# Side-chain swaps in a nanobody against a MoaD/ThiS family protein

Target, a MoaD/ThiS family protein: MIRVALPAHLRTLARVGAEVQLEIEGRVTQRTLLDALEARHPVLRGTIRDHVTKQRRAFVRFFACGEDLSHELPDAPLPDAVRSGAEPYVVLGAMAGG

Starting nanobody: QVQLVETGGGLVQPGGSLRLSCTASGFDLFDYLVNWVRQAPGKGLEWLSSIVIRYGITLYADSVKGRFTISRDNAKNTLYLQMNSLQPDDTAVYFCAKEDDSPPPIESVYWGQGTQVTVSS

In silico complex, binder last:
Amino acid sequence: MIRVALPAHLRTLARVGAEVQLEIEGRVTQRTLLDALEARHPVLRGTIRDHVTKQRRAFVRFFACGEDLSHELPDAPLPDAVRSGAEPYVVLGAMAGG
Amino acid sequence: QVQLVETGGGLVQPGGSLRLSCTASGFDLFDYLVNWVRQAPGKGLEWLSSIVIRYGITLYADSVKGRFTISRDNAKNTLYLQMNSLQPDDTAVYFCAKEDDSPPPIESVYWGQGTQVTVSS
Repeated sequence: MIRVALPAHLRTLARVGAEVQLEIEGRVTQRTLLDALEARHPVLRGTIRDHVTKQRRAFVRFFACGEDLSHELPDAPLPDAVRSGAEPYVVLGAMAGG
Repeated sequence: QVQLVETGGGLVQPGGSLRLSCTASGFDLFDYLVNWVRQAPGKGLEWLSSIVIRYGITLYADSVKGRFTISRDNAKNTLYLQMNSLQPDDTAVYFCAKEDDSPPPIESVYWGQGTQVTVSS
């Protein structure tokens, strides 16, 4: 099971806890992970990635295994620790009100 | 009730150091992204640092990287901001802020009252 951590406002929007667990068949990449997340929780479409272009929105960052993955290619394989569920894929938003 | 209380501000000479504290009640700092921000006289808010305790993530603005260090005491539900090499331009009211957990487009941010830091000879 793949663990995805969401920022608080998206947890509220989707009515989920700190982490969402996903099953992903085939390659596990940022793209397939976010596709699966949006399929499970359609209300999240457009909040993390542009709904048409699928580009990361400017205020959103992605982290896993102590690394900022925000500028990695979307189709590159995610680390084994993310694929196994040992480490979460973390979605962060920019600070509100700043 | 969600509350954040900043302490540790004061007057310090240029080149000096201070450690600020941010104590949270009504929520567990472990579960949320928490920011340090500041507001200099007549200016807008400036983001300084963020921490996500659950995942061990810390971030710093370029303007303070290397001089400021965020840390925590989980037993006290408290964050710290260690500020070194302070200069007059660091004079501001310093706040800690819990990330907005309101669903978009609603915006709701919790802050403390702030603590004044003055860097002056």

Numbering runs sequentially along each chain and follows no antibody scheme. Every structure and every effect described here comes from a computed prediction, and none is measured.

The site on the target includes a short helix from Ala8 to Leu13, a nonpolar strand surface formed by Ala5, Phe63, Val90 and Leu92, and a tail carrying Met95. In the starting binder, CDR3 lies along the helix, CDR2 covers the strands, and CDR1 touches all three parts. This design is the first running best, and each variant is built on the running best and compared with it.

## CDR2 on the strands, CDR3 on the helix

When Arg54→Ile + Tyr55→Met + Ile57→Met go into the binder, predicted affinity falls. Binder Tyr55 originally rests on target Ala5, Pro88 and Val90 and hydrogen-bonds to target Glu19. Binder Ile57 covers target Phe63, Val90 and Leu92, while binder Arg54 has no lasting contact. Flexible methionines may fit this surface less snugly, but the variant has no reliable pose and the swaps cannot be judged separately.

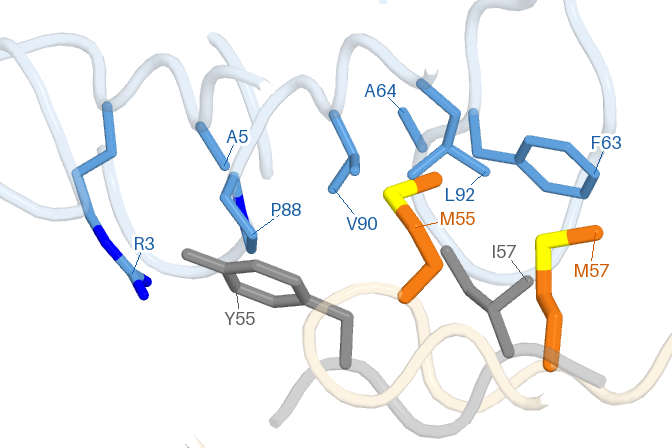
Tyr55→Met and Ile57→Met overlaid on the earlier pose near target Ala5, Phe63, Val90 and Leu92, with old side chains gray, new ones orange and target residues blue. Throughout, dashed lines are the polar contacts of just the one model drawn; the discussion ignores those that don't recur across predictions.

The Tyr55→Gly variant is predicted to bind the target worse. Glycine has neither a ring to cover target Pro88 and Val90 nor a hydroxyl to offer target Glu19. That loss is a likely cause, although the model cannot place this variant with confidence.

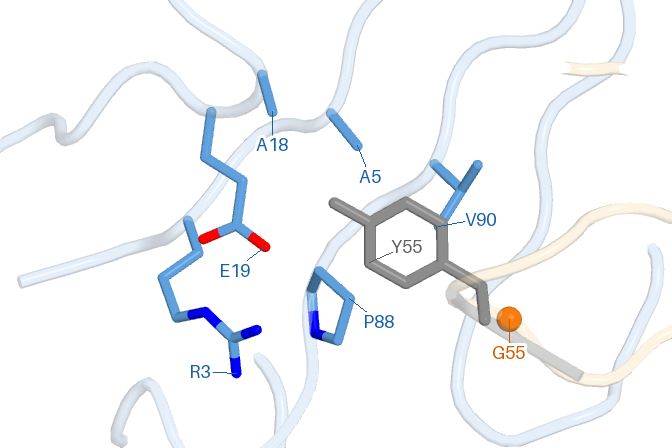
Tyr55→Gly overlaid on the earlier pose, beside target Ala5, Glu19, Pro88 and Val90.

Within the binder, Val34→Met + Pro103→Asp + Val109→Gly decreases predicted affinity. Beforehand, binder Pro103 sits against target Thr12 and Leu13, binder Val109 meets target Ala96, and binder Val34 makes no consistent contact. Two nonpolar contact residues change at once and the resulting pose is uncertain, so this variant alone singles out no swap.

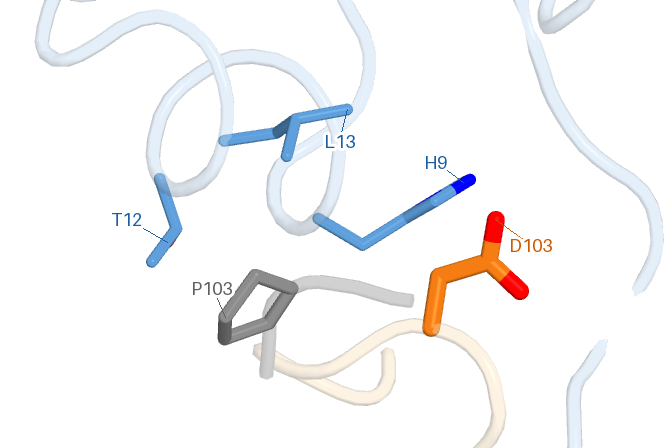
Pro103→Asp from the triple variant, overlaid on the earlier pose near target His9, Thr12 and Leu13.

With Tyr55→Asn in place, modelled binding is weaker than for the running best. No dependable pose emerges. Asparagine can hydrogen-bond, but it is shorter than tyrosine and has no broad nonpolar face. Taken with the glycine result, this suggests that the target's strand surface needs the ring's bulk and reach.

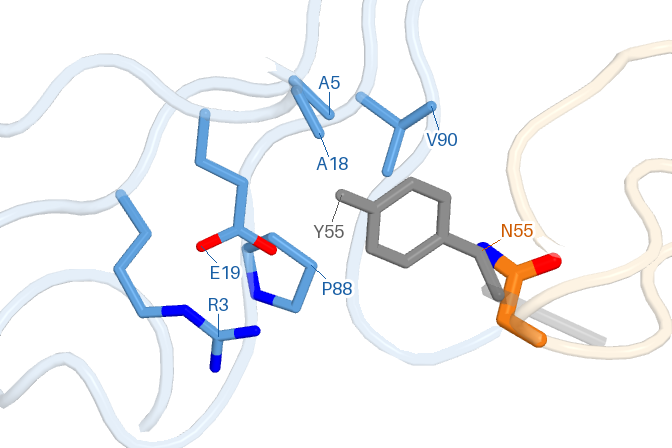
Tyr55→Asn overlaid on the earlier pose, among target Ala5, Glu19, Pro88 and Val90.

Variant Pro103→Asp, now on its own, gives a predicted affinity loss. The swap frees a constrained backbone and puts a charge where the proline ring meets target Thr12 and Leu13. Either could be costly, but the pose is too uncertain to tell. The starting design remains the running best.

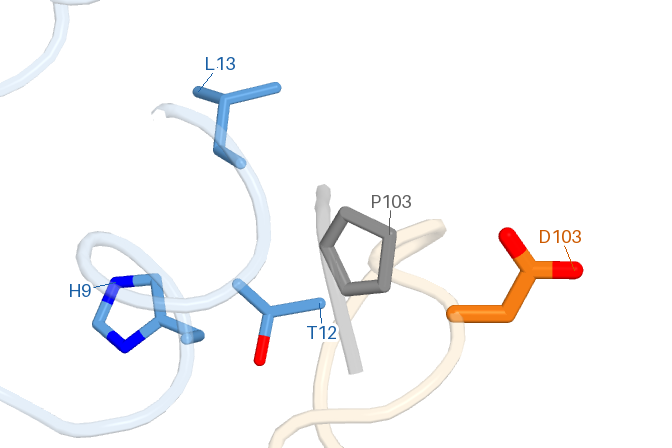
Pro103→Asp alone, overlaid on the earlier pose beside target His9, Thr12 and Leu13.

## CDR3 between the target's tail and helix

When Val109→Phe goes into the binder, predicted affinity rises sharply. Where valine touches target Ala96, phenylalanine lies against target Met95, and the binder's framework Trp47 picks up the contact with target Ala96. Aromatic rings pair well with methionine's polarizable side chain, and this one probably extends the cradle that binder Asn35 and Val37 already provide. This variant becomes the running best.

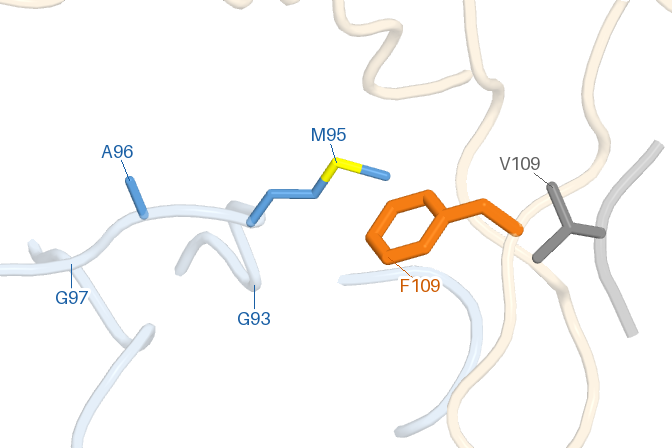
Val109→Phe beside target Gly93, Met95, Ala96 and Gly97.

The Pro104→Ser variant is predicted to bind better. In the running best, the proline leans on target His9, Leu10 and Leu13; serine instead makes a backbone hydrogen bond to target His9. Binder Glu107 also gains a hydrogen bond to that histidine and settles against it and target Gly93, while binder Leu33 loses touch with target Ala94. Removing the ring may let the loop fit the helix differently. Ser104 is carried forward with Phe109.

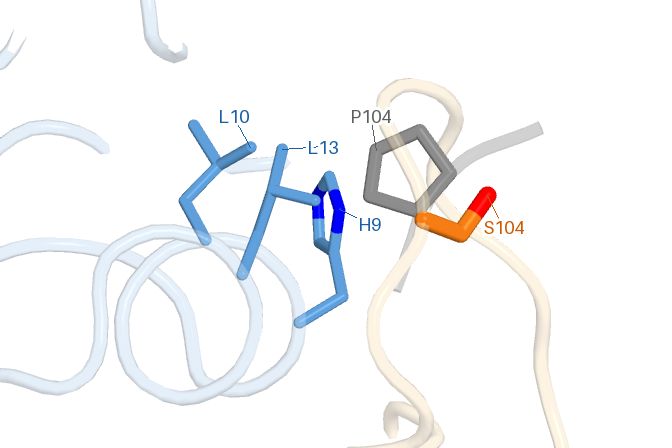
Pro104→Ser against target His9, Leu10 and Leu13.

Within the binder, Pro105→Thr decreases computed affinity. The proline only grazes target His9, Leu10, Leu13 and Thr47, and threonine holds no lasting contact. Binder Ser104 and Glu107 both lose their hydrogen bonds to target His9, and new contacts with target Arg11, Ala18 and Glu19 apparently do not compensate. Threonine may disturb the loop's shape while offering no packing of its own. The swap is dropped.

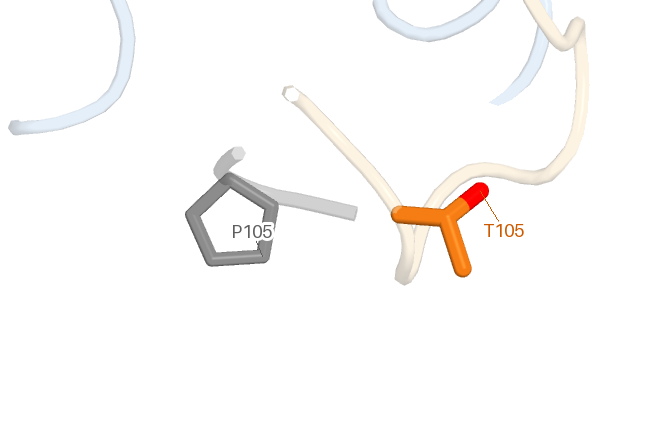
Pro105→Thr with the old binder overlaid on the new pose and no target residue near enough to draw.

With Phe109→His in place, predicted binding is far weaker than for the running best. Histidine still meets target Met95, but contacts fail along the helix: binder Glu99 loses its hydrogen bond to the backbone of target Ala8, and target His9 loses its bond to binder Ser104 and its packing with binder Glu107. A smaller, more polar ring seems to anchor CDR3 less well. Phe109 stays.

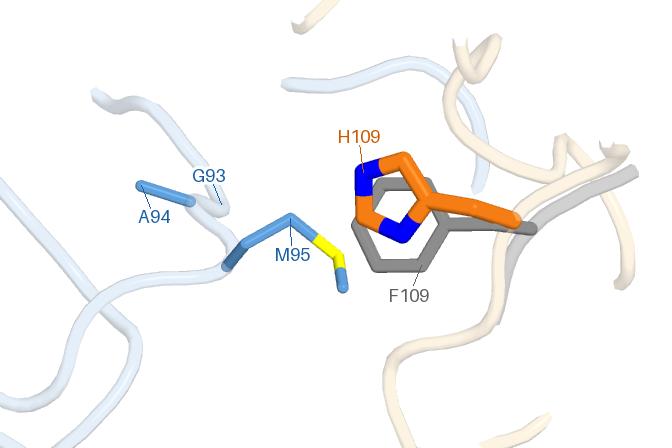
Phe109→His near target Gly93, Ala94 and Met95.

Variant Asp101→Glu comes out about level in predicted affinity. Both residues touch target Ala8 and hydrogen-bond to target Thr12 through their own backbone, which may be why side-chain length matters little. Binder Glu107 loses its hydrogen bond to target His9 at no evident cost, suggesting that this bond is dispensable. The running best keeps Asp101.

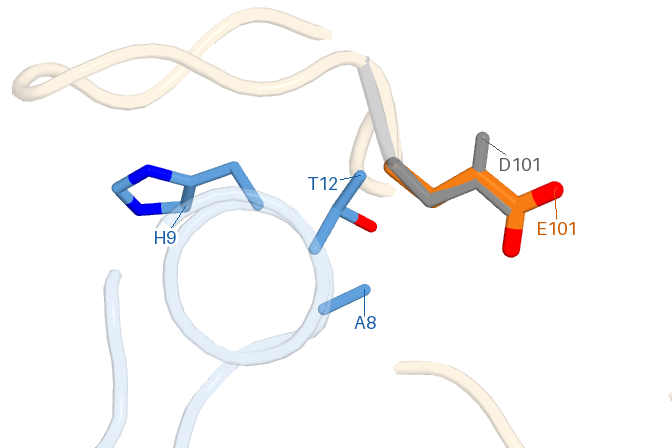
Asp101→Glu alongside target Ala8, His9 and Thr12.

## CDR1 at target Leu92 and Ala8

When Leu33→Ile goes into the binder, predicted affinity falls steeply. Both isomers rest on target Leu92, so the contacts do not explain the drop. Branching next to the backbone may fit poorly here, but that is conjecture. Leu33 is retained.

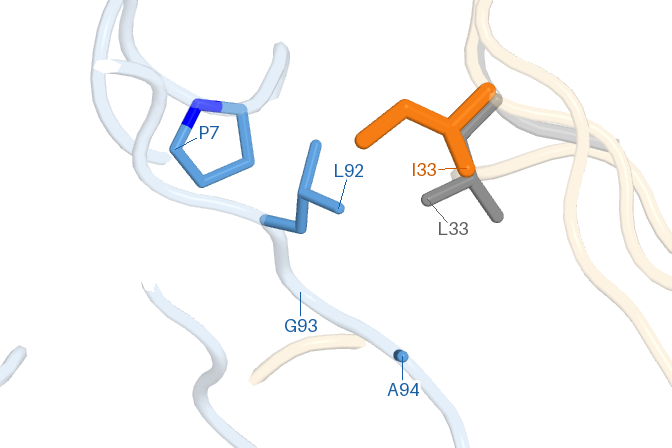
Leu33→Ile among target Pro7, Leu92, Gly93 and Ala94.

The Tyr32→Asn variant binds far worse in the prediction. Tyrosine lies against target Ala8 at the start of the helix, whereas asparagine finds no stable partner. Neighbouring binder Leu33 also comes away from target Leu92. The ring therefore appears both to cover the alanine and to help position CDR1, and it stays in the running best.

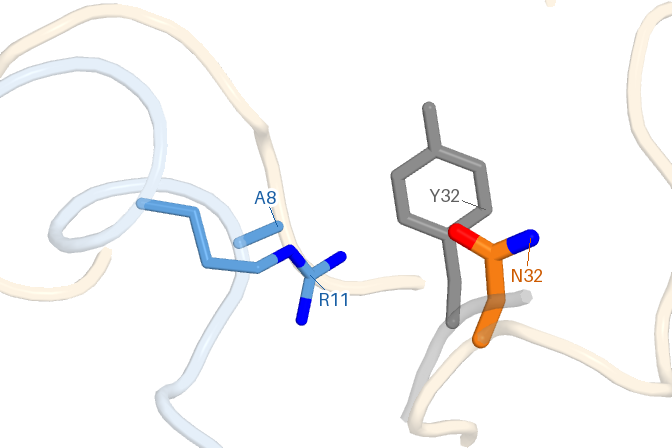
Tyr32→Asn near target Ala8 and Arg11.

## CDR3 and the loops beside the target's helix

Within the binder, Ser102→Ala + Pro105→Tyr + Glu107→Pro increases predicted affinity. Binder Tyr105 presses against target Leu13 and Thr47, which proline only brushes. Binder Pro107 keeps the packing with target His9 and Gly93 and adds target Phe59, while binder position 102 remains peripheral. The hydrogen bonds from binder positions 104 and 107 to target His9 disappear, and the backbone of binder Asp31 gains one to target Arg11. Broader nonpolar contact plausibly outweighs the lost bonds, though no single swap can take the credit. All three enter the running best.

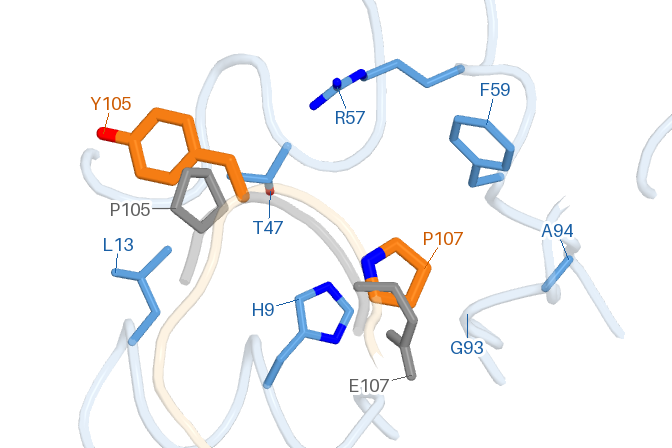
Glu107→Pro and Pro105→Tyr with target His9, Leu13, Thr47, Phe59 and Gly93.

With Ile106→Glu in place, modelled binding is about the same as for the running best. Isoleucine skims target His9 and Arg57, whereas glutamate forms a salt bridge with that arginine. Binder Tyr105 also gains a hydrogen bond to the backbone of target Arg45 and contact with target Gly46. The cost of stripping water from the paired charges may cancel the benefit. Ile106 is kept.

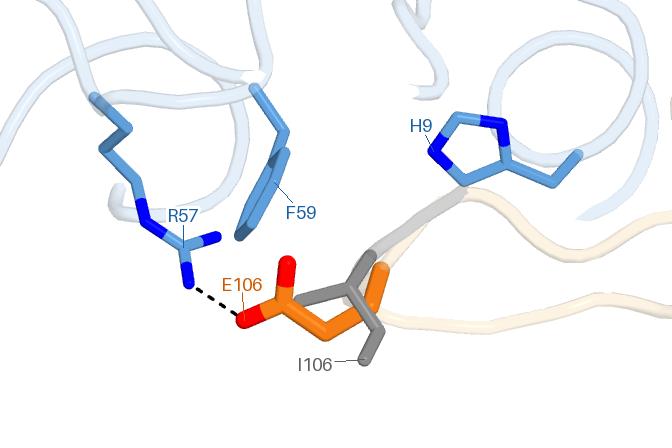
Ile106→Glu near target His9, Arg57 and Phe59.

## CDR1 and the base of CDR3 around target Gly93

Variant Phe30→Val + Leu33→Arg + Ser108→Gly shows a predicted affinity loss. Binder positions 30 and 108 have no persistent target contact before or after. Arginine trades leucine's packing against target Leu92 for hydrogen bonds to the backbone of target Gly93 and Gly98, and binder Trp47 reaches target Gly97 and Gly98. The lost nonpolar contact is a plausible cause, but the other swaps could alter loop shape. None is carried forward.

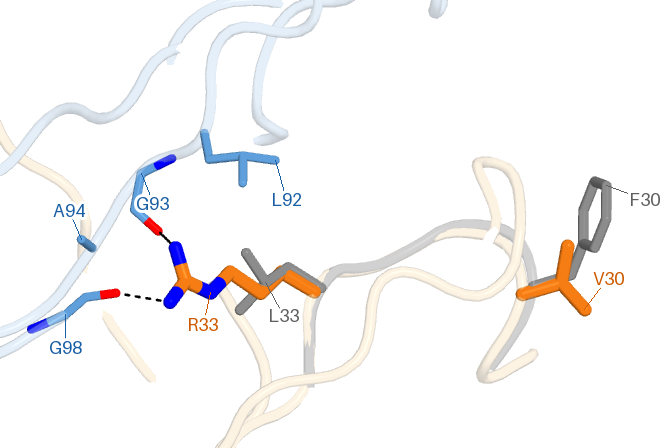
Leu33→Arg and Phe30→Val with target Leu92, Gly93, Ala94 and Gly98.

When Glu99→Tyr goes into the binder, expected affinity falls a long way. Glutamate fits against target Ala8 and hydrogen-bonds to its backbone. A carboxylate suits the start of a helix, where backbone NH groups lack partners. Tyrosine is uncharged and much bulkier, so it probably cannot fill that role, though there is no trustworthy pose to inspect. The running best is unchanged.

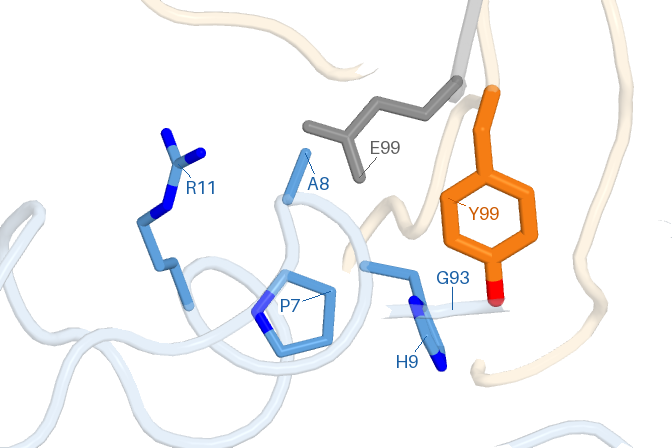
Glu99→Tyr overlaid on the earlier pose near target Pro7, Ala8, His9 and Gly93.

The Glu99→Met variant is predicted to bind much worse. Methionine is close to glutamate in size and lodges against target Pro7, His9 and Gly93, but the hydrogen bond to target Ala8 is gone. Together with the tyrosine result, this suggests that filling the space cannot replace the polar interaction. Glu99 remains.

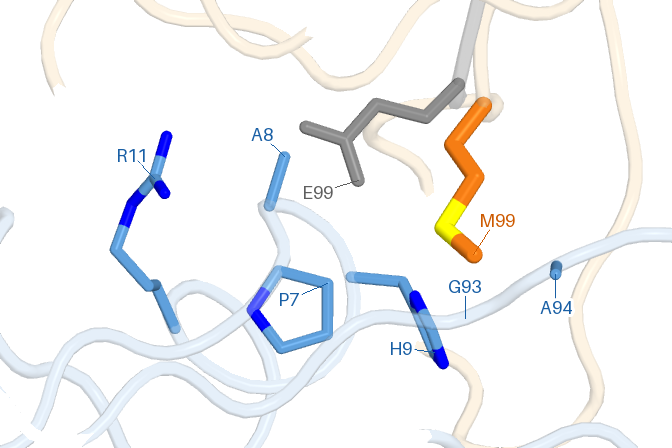
Glu99→Met among target Pro7, Ala8, His9 and Gly93.

Within the binder, Leu33→Gln decreases predicted affinity. Glutamine hydrogen-bonds to the backbone of target Gly93 but gives up target Leu92, and binder Asp31 loses its backbone bond to target Arg11. As in the arginine variant, a new polar contact does not seem to repay the lost packing. Since isoleucine brings an even larger drop, leucine's shape probably matters as well as its hydrophobicity. The swap is not kept.

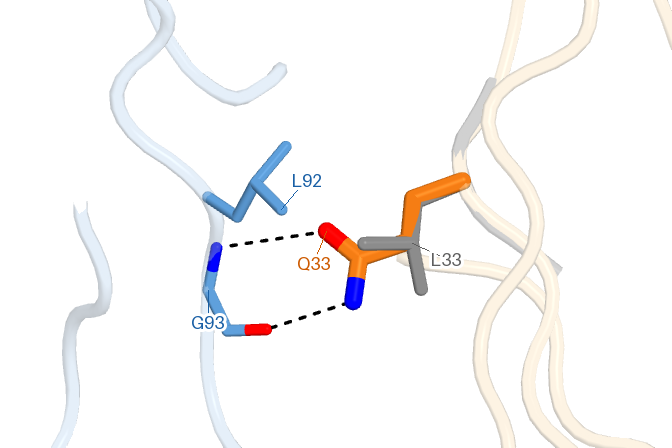
Leu33→Gln beside target Leu92 and Gly93.

## The whole interface

The best design overall carries Ser102→Ala + Pro104→Ser + Pro105→Tyr + Glu107→Pro + Val109→Phe. It is predicted to bind far better than the start, and its interface is modelled with confidence.

Final nanobody: QVQLVETGGGLVQPGGSLRLSCTASGFDLFDYLVNWVRQAPGKGLEWLSSIVIRYGITLYADSVKGRFTISRDNAKNTLYLQMNSLQPDDTAVYFCAKEDDAPSYIPSFYWGQGTQVTVSS

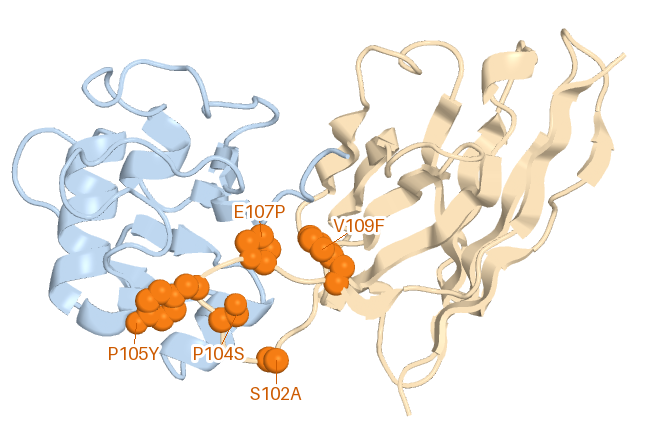
The whole final complex, with the target pale blue, the binder pale orange and side chains that differ from the start as orange spheres.

At the target's tail, the predictions favor a large nonpolar ring at binder position 109, where phenylalanine joins binder Asn35, Val37 and Trp111 around target Met95. Along the helix, they favor a carboxylate at binder position 99 for the backbone of target Ala8, binder Tyr32 over that same alanine, and binder Pro103 against target Thr12 and Leu13. Serine is preferred to proline at binder position 104. Binder Tyr105 and Pro107, favored as a set with Ala102, extend the packing to target Thr47 and Phe59.

On the strands, the predictions favor binder Tyr55, with its ring on target Ala5, Pro88 and Val90 and its hydrogen bond to target Glu19, and specifically leucine at binder position 33 against target Leu92. Binder Ile57 and Leu59 cover target Phe63, though neither is tested alone.

The swaps to avoid, by these predictions, are those that shrink binder Tyr32 or Tyr55, remove the carboxylate at 99, put isoleucine at 33 or threonine at 105, or bring polar side chains to 33, 103 or 109. Glutamate is tolerated at binder positions 101 and 106, but an added salt bridge or hydrogen bond does not by itself raise predicted affinity.